# Mutating a nanobody against a bacterial PIN-family toxin

The site on this putative PIN-family toxin, from a bacterial toxin-antitoxin system, is largely helical and places leucines and a phenylalanine beside arginines and acidic residues. A nanobody binding there has to cover nonpolar surface while finding partners for the charged groups that it shields from water.

No structure or effect below was measured; all came from predicting the complexes and comparing their interfaces.

Target sequence: MSDSKRFVIDSNLLISRLLLPDSASARAVRCALACGTLLFSKESLTELGQVLQRPKFDRYLTLPERRHFLLLLHRIGQEVVITRRVQACRDPKDDMILEVALNGQAHAIITGDKDLLVLHPYLGVPILTAAQFLETYGSDAAL

Starting nanobody: DVQLQASGGGSVQAGGSLRLSCVASQNILDFFYMGWYRQVPGSQRERVALIGDKRKEYAGSVEGRFTISRDNAKNSIYLQMNNLKPEDSAVYYCRADGIRDYWGQGTQVTVSS

Residues are numbered sequentially along each chain, rather than by an antibody scheme. Every mutation was in the nanobody, and each candidate was built on and compared with the current lead, initially the starting design.

## 1. Y33M/L50I

Nanobody Tyr33, in CDR1, hydrogen-bonded to the backbone of target Leu18 and rested against Pro21, which Leu50 in CDR2 only grazed. The pair was predicted to be strongly deleterious. No reliable complex emerged. Methionine lacks tyrosine's ring and hydroxyl, a plausible cost, but the two mutations were not tested separately.

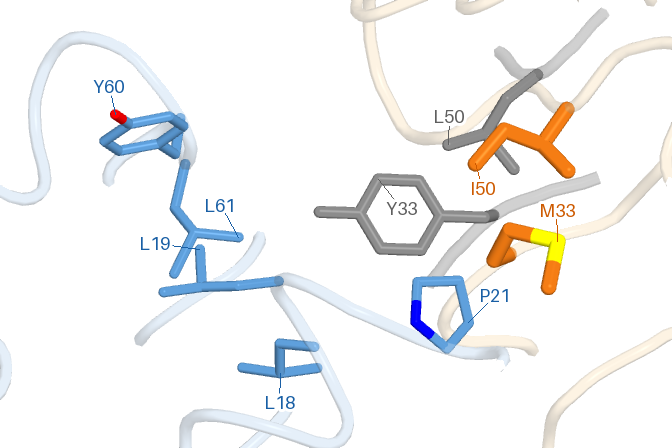
Y33M/L50I near target Leu18, Leu19 and Pro21, with old side chains gray, new ones orange and target residues blue. Here and below, any dashes link polar atoms that lie close in one sampled model; the text counts only contacts that most of the models share.

## 2. L29P/F32V

In CDR1, Leu29 brushed target His68, while Phe32 sat against target Leu18, His68, Phe69 and Leu72. Predicted binding was much weaker, and the nanobody could not be placed with confidence. Valine may have been too small for this patch, and proline may also have distorted the loop.

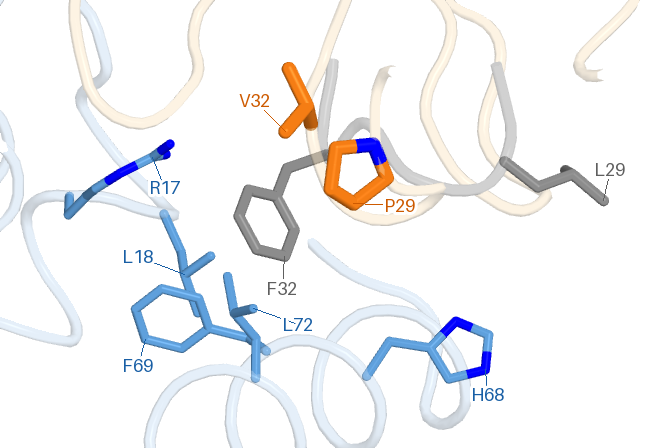
L29P/F32V beside target Leu18, His68, Phe69 and Leu72.

## 3. D101H

Asp101, in CDR3, lay against target Arg30 and formed a salt bridge with it. The predicted effect of histidine was sharply negative. A mostly uncharged histidine would give up that bridge, but without a dependable model of the complex, the cause in this background remained unclear.

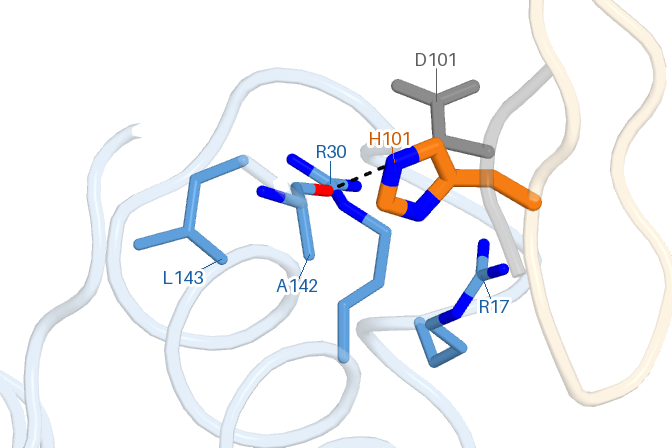
D101H near target Arg17, Arg30 and Leu143.

## 4. G98R

Gly98, in CDR3, used its backbone to hydrogen-bond to target Arg17. Arginine here was predicted to be beneficial, and the candidate became the current lead. Arg98 kept the bond and added packing against target Leu72. Its long aliphatic stem probably covered surface that glycine could not, outweighing the nearby like charge of target Arg75.

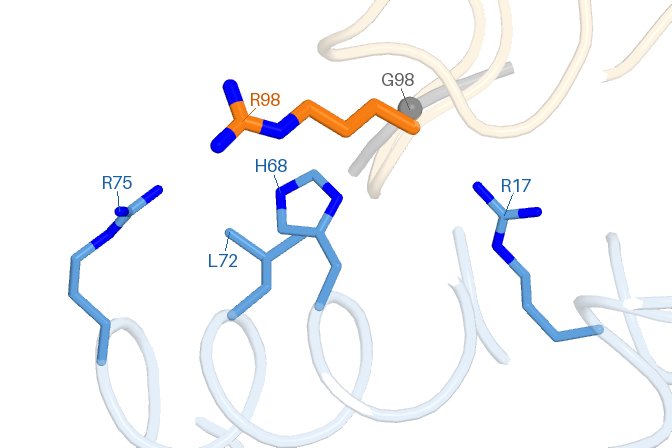
G98R with target Arg17, Leu72 and Arg75.

## 5. R100Q

Arg100, also in CDR3, made only glancing contact with target Arg17. With glutamine, predicted binding was stronger, so R100Q joined G98R in the current lead. Gln100 hydrogen-bonded to the backbone of target Arg30. That bond may have helped, as may the removal of a positive charge from an arginine-rich neighborhood.

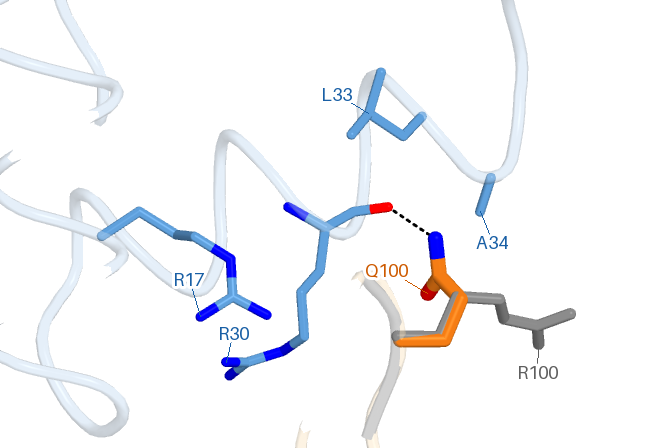
R100Q among target Arg17, Arg30, Leu33 and Ala34.

## 6. L29N/Q100N

Nanobody Leu29 had no persistent target contact in the current lead, whereas Gln100 bonded to the backbone of target Arg30. Together, the mutations had a large negative predicted effect. Neither asparagine held a steady contact. The shorter amide at 100 perhaps could not reach its partner, though an effect of Asn29 on CDR1 shape could not be excluded.

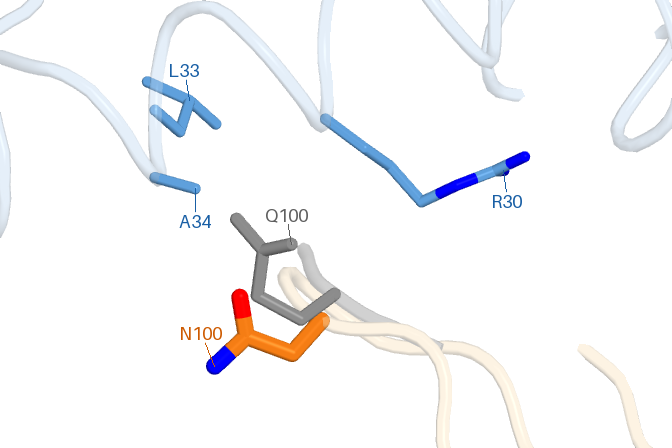
Q100N near target Arg30, Leu33 and Ala34.

## 7. F32N

The ring of nanobody Phe32 packed against target Leu18, His68, Phe69 and Leu72. Asparagine was predicted to be highly deleterious, leaving no trustworthy binding mode. A small polar amide was probably a poor substitute for an aromatic ring on this largely nonpolar surface.

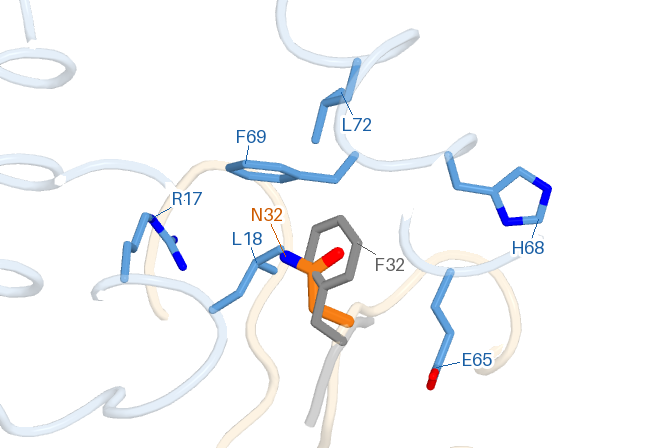
F32N facing target Leu18, His68, Phe69 and Leu72.

## 8. F32K/I99M

Phe32 occupied the same patch, and Ile99 in CDR3 packed on target Leu33, Leu72 and Ile76 while its backbone bonded to Arg17. Predicted binding became far weaker. The modelled arrangement was too uncertain to yield contacts. Putting lysine's charge in place of the ring could account for this, so little could be concluded about Met99.

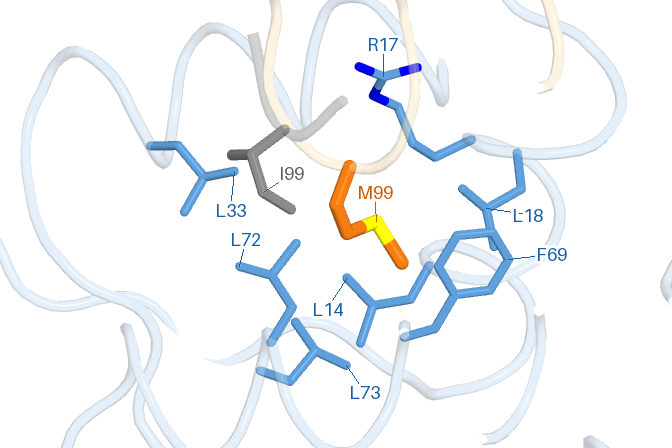
I99M amid target Arg17, Leu33, Phe69 and Leu72.

## 9. D53N/I99D

Asp53, in CDR2, touched target Glu65 and bonded to it through its backbone, despite their shared charge. Nanobody Ile99 lay against target Leu33, Leu72 and Ile76. This combination was predicted to be severely deleterious.

Asn53 hydrogen-bonded to Glu65. Asp99 retained the backbone bond to target Arg17 and the Leu72 contact, but lost Leu33 and Ile76. Nanobody Arg98 also left Leu72, and Gln100 lost its bond to target Arg30. A carboxylate among hydrophobic residues seemed the likelier culprit, although neither mutation was isolated.

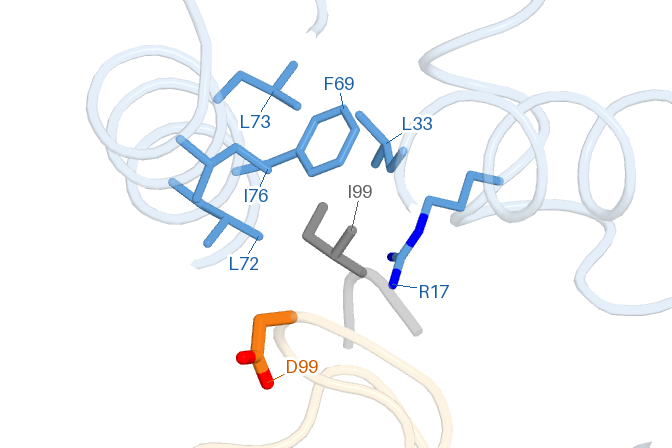
I99D surrounded by target Leu33, Leu72 and Ile76.

## 10. R98D/Q100R

Nanobody Arg98 packed on target Leu72 and made a backbone bond to Arg17, while Gln100 bonded to the backbone of target Arg30. The predicted effect was strongly negative. Asp98 scarcely reached Leu72, the restored Arg100 merely skimmed Arg17, and nanobody Ile99 came away from target Leu33 and Ile76. The CDR3 loop appeared to have loosened as a whole, possibly through both changes.

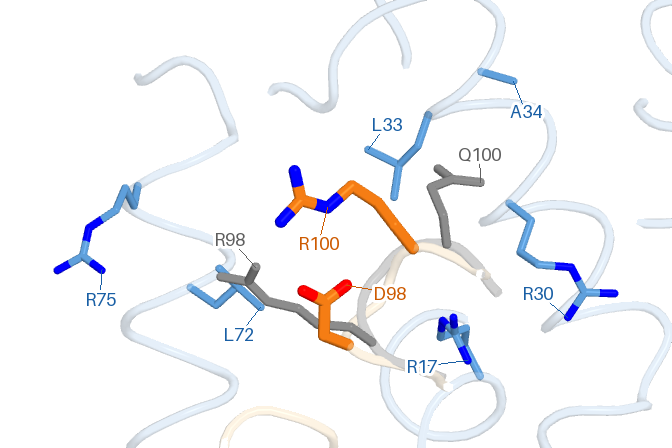
R98D/Q100R near target Arg17, Arg30, Leu72 and Arg75.

## 11. F32W

Nanobody Phe32 still contacted target Leu18, His68, Phe69 and Leu72. Predicted binding was weaker with tryptophan. Trp32 kept most of that packing but traded His68 for target Arg17, and nanobody Arg98 lost its backbone bond to Arg17. The larger ring probably had to sit differently, disturbing its neighbors.

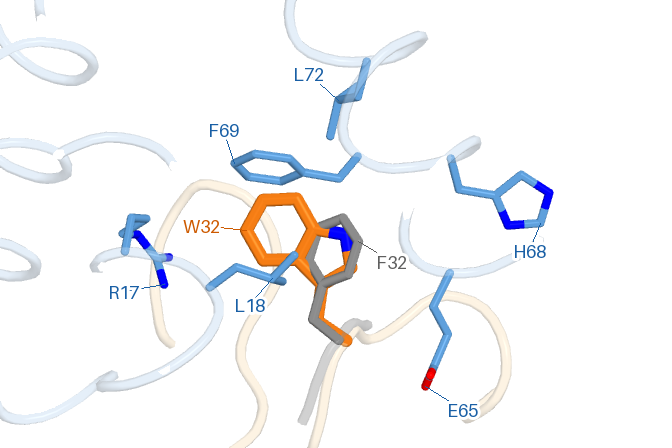
F32W against target Arg17, Leu18, His68, Phe69 and Leu72.

## 12. D30N

Asp30, in CDR1, lay at the fringe of the interface, just grazing target His68. Its replacement was predicted to be neutral and was not carried forward. Asn30 made the same marginal contact, suggesting that charge mattered little there.

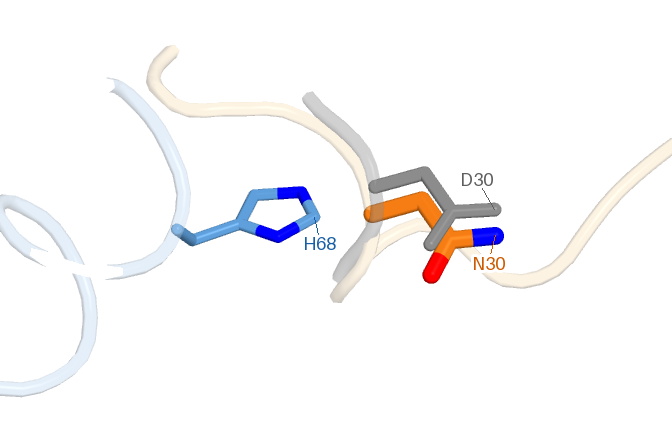
D30N next to target His68.

## 13. D53I

Nanobody Asp53 sat against target Glu65, with a backbone hydrogen bond between them. Isoleucine made predicted binding much weaker, and no convincing complex was obtained. Although it removed the like-charge pairing, it presumably placed a bulky hydrocarbon beside a carboxylate that needed water or a polar partner.

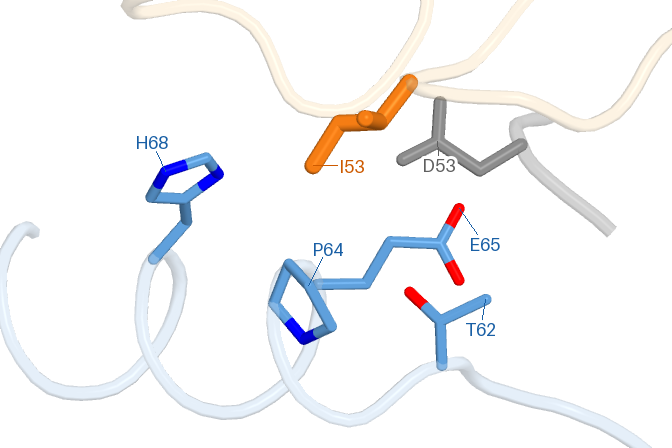
D53I near target Thr62, Glu65 and His68.

## 14. D53T/D101H

Nanobody Asp53 faced the like charge of target Glu65, and Asp101 formed its salt bridge with target Arg30. The predicted effect was positive, and both mutations entered the current lead.

Thr53 hydrogen-bonded to Glu65. His101 packed on Arg30 and the target's terminal Leu143, bonding to the latter's backbone. Nanobody Phe32, Tyr33 and Lys54 all gained packing on target Leu61, although Ile99 lost target Leu33 and Gln100 lost its Arg30 bond.

Relief of repulsion at Glu65 may have let CDR1 and CDR2 settle closer. Still, neither mutation could be credited alone. D101H had been strongly unfavorable in the starting design, which also lacked G98R and R100Q, so its effect may have depended on context.

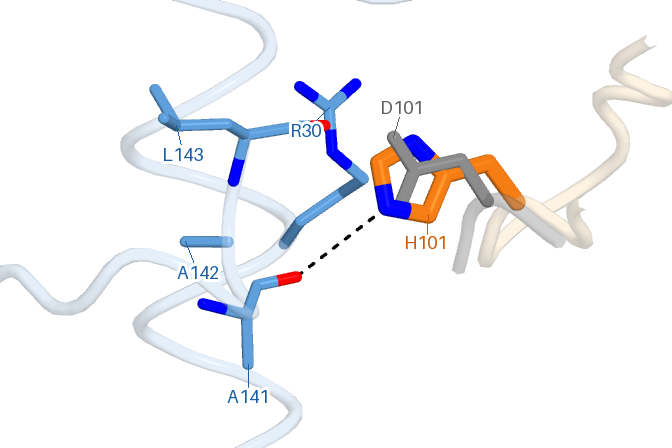
D101H beside target Arg30, Ala142 and Leu143.

## 15. H101I

Nanobody His101 contacted target Arg30 and Leu143, including the Leu143 backbone. Predicted binding was essentially unchanged with isoleucine, and the current lead kept histidine. Ile101 packed on Arg30 alone. Elsewhere, nanobody Tyr33, Arg95 and Ile99 lost contacts with target Leu61, Pro21 and Leu73, respectively, and Arg98 approached target Arg75. The contacts did not explain why this cost so little, but the Leu143 interaction appeared dispensable.

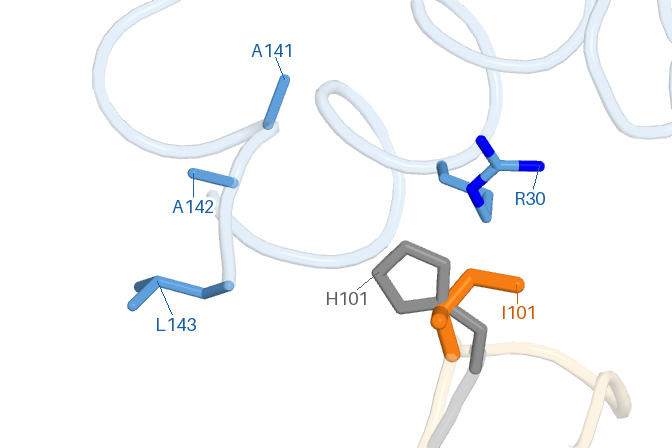
H101I near target Arg30 and Leu143.

## 16. F32W

In the current lead, nanobody Phe32 reached target Leu61 and Glu65 as well as Leu18, His68, Phe69 and Leu72. Tryptophan was again predicted to be deleterious. Trp32 packed only on target Arg17, Leu18 and Phe69. Nanobody Ile99 lost target Phe69 and Leu73, and Arg98 neared target Arg75, although Gln100 regained its Arg30 bond. The extra bulk apparently disrupted packing in this background too.

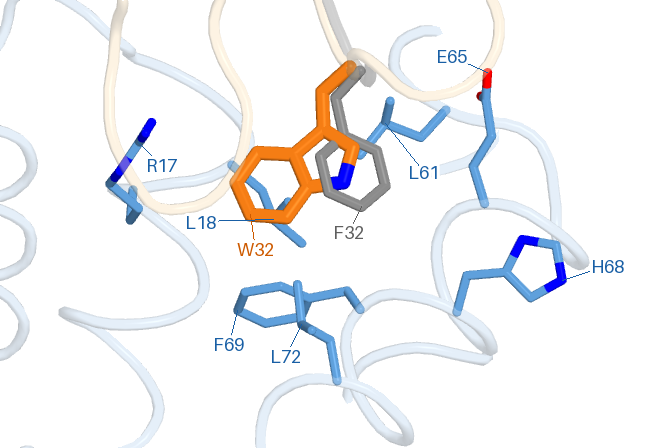
F32W among target Arg17, Leu18, Leu61, Phe69 and Leu72.

## 17. F32V

Nanobody Phe32 spanned the same broad surface, from target Leu18 and Leu61 to Leu72. Valine had a large negative predicted effect. Val32 touched only Leu18, while nanobody Tyr33 lost target Leu61 and Arg95 lost its bond to target Pro21. New bonds from Gln100 to target Arg17 and Arg30 did not compensate. Hydrophobicity without sufficient reach seemed inadequate here.

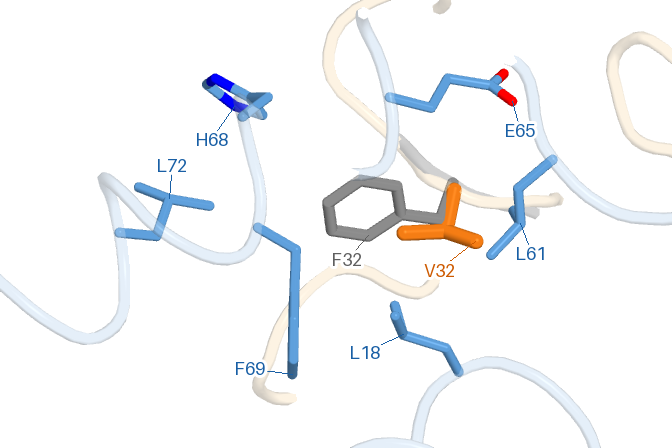
F32V facing target Leu18, Leu61, Phe69 and Leu72.

## The resulting design

The best design was candidate 14, carrying D53T/G98R/R100Q/D101H. Its interface was confidently modelled, and its predicted binding was far stronger than that of the starting nanobody.

Final sequence: DVQLQASGGGSVQAGGSLRLSCVASQNILDFFYMGWYRQVPGSQRERVALIGTKRKEYAGSVEGRFTISRDNAKNSIYLQMNNLKPEDSAVYYCRADRIQHYWGQGTQVTVSS

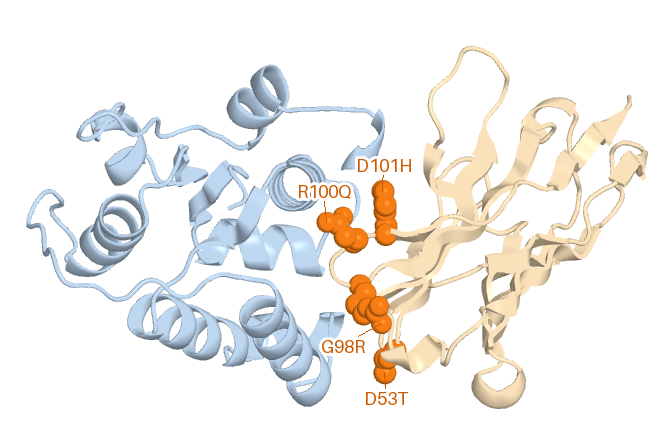
The final complex, with the target pale blue, the nanobody pale orange and the side chains that differ from the start as orange spheres.

## What the predictions favored

The predictions favored a hydrophobic center built from nanobody Phe32 and Ile99. Phenylalanine best fitted the target patch around Leu18, His68, Phe69 and Leu72, where smaller, polar and larger replacements all fared worse. Ile99 covered target Phe69, Leu72, Leu73 and Ile76, though it was never varied alone.

Around that center, the models preferred arginine's long side chain at nanobody position 98, against target Leu72, and glutamine over arginine at 100. A small, uncharged hydrogen-bonding residue appeared to suit position 53, opposite target Glu65. Position 101 accepted histidine or isoleucine in the final background, and position 30 accepted aspartate or asparagine.

Polar anchors present in both the starting and final designs joined nanobody Tyr33 and Arg55 to the backbones of target Leu18 and Leu19. Others linked nanobody Tyr37, Arg47 and Arg95 to target Asp22, and nanobody Asp97 to target Arg17. Their individual contributions were not tested.

The predictions argued against replacing Phe32 or putting a bulky hydrophobe at 53 and, less directly, against removing Tyr33, shortening Gln100 or placing aspartate at 98 or 99.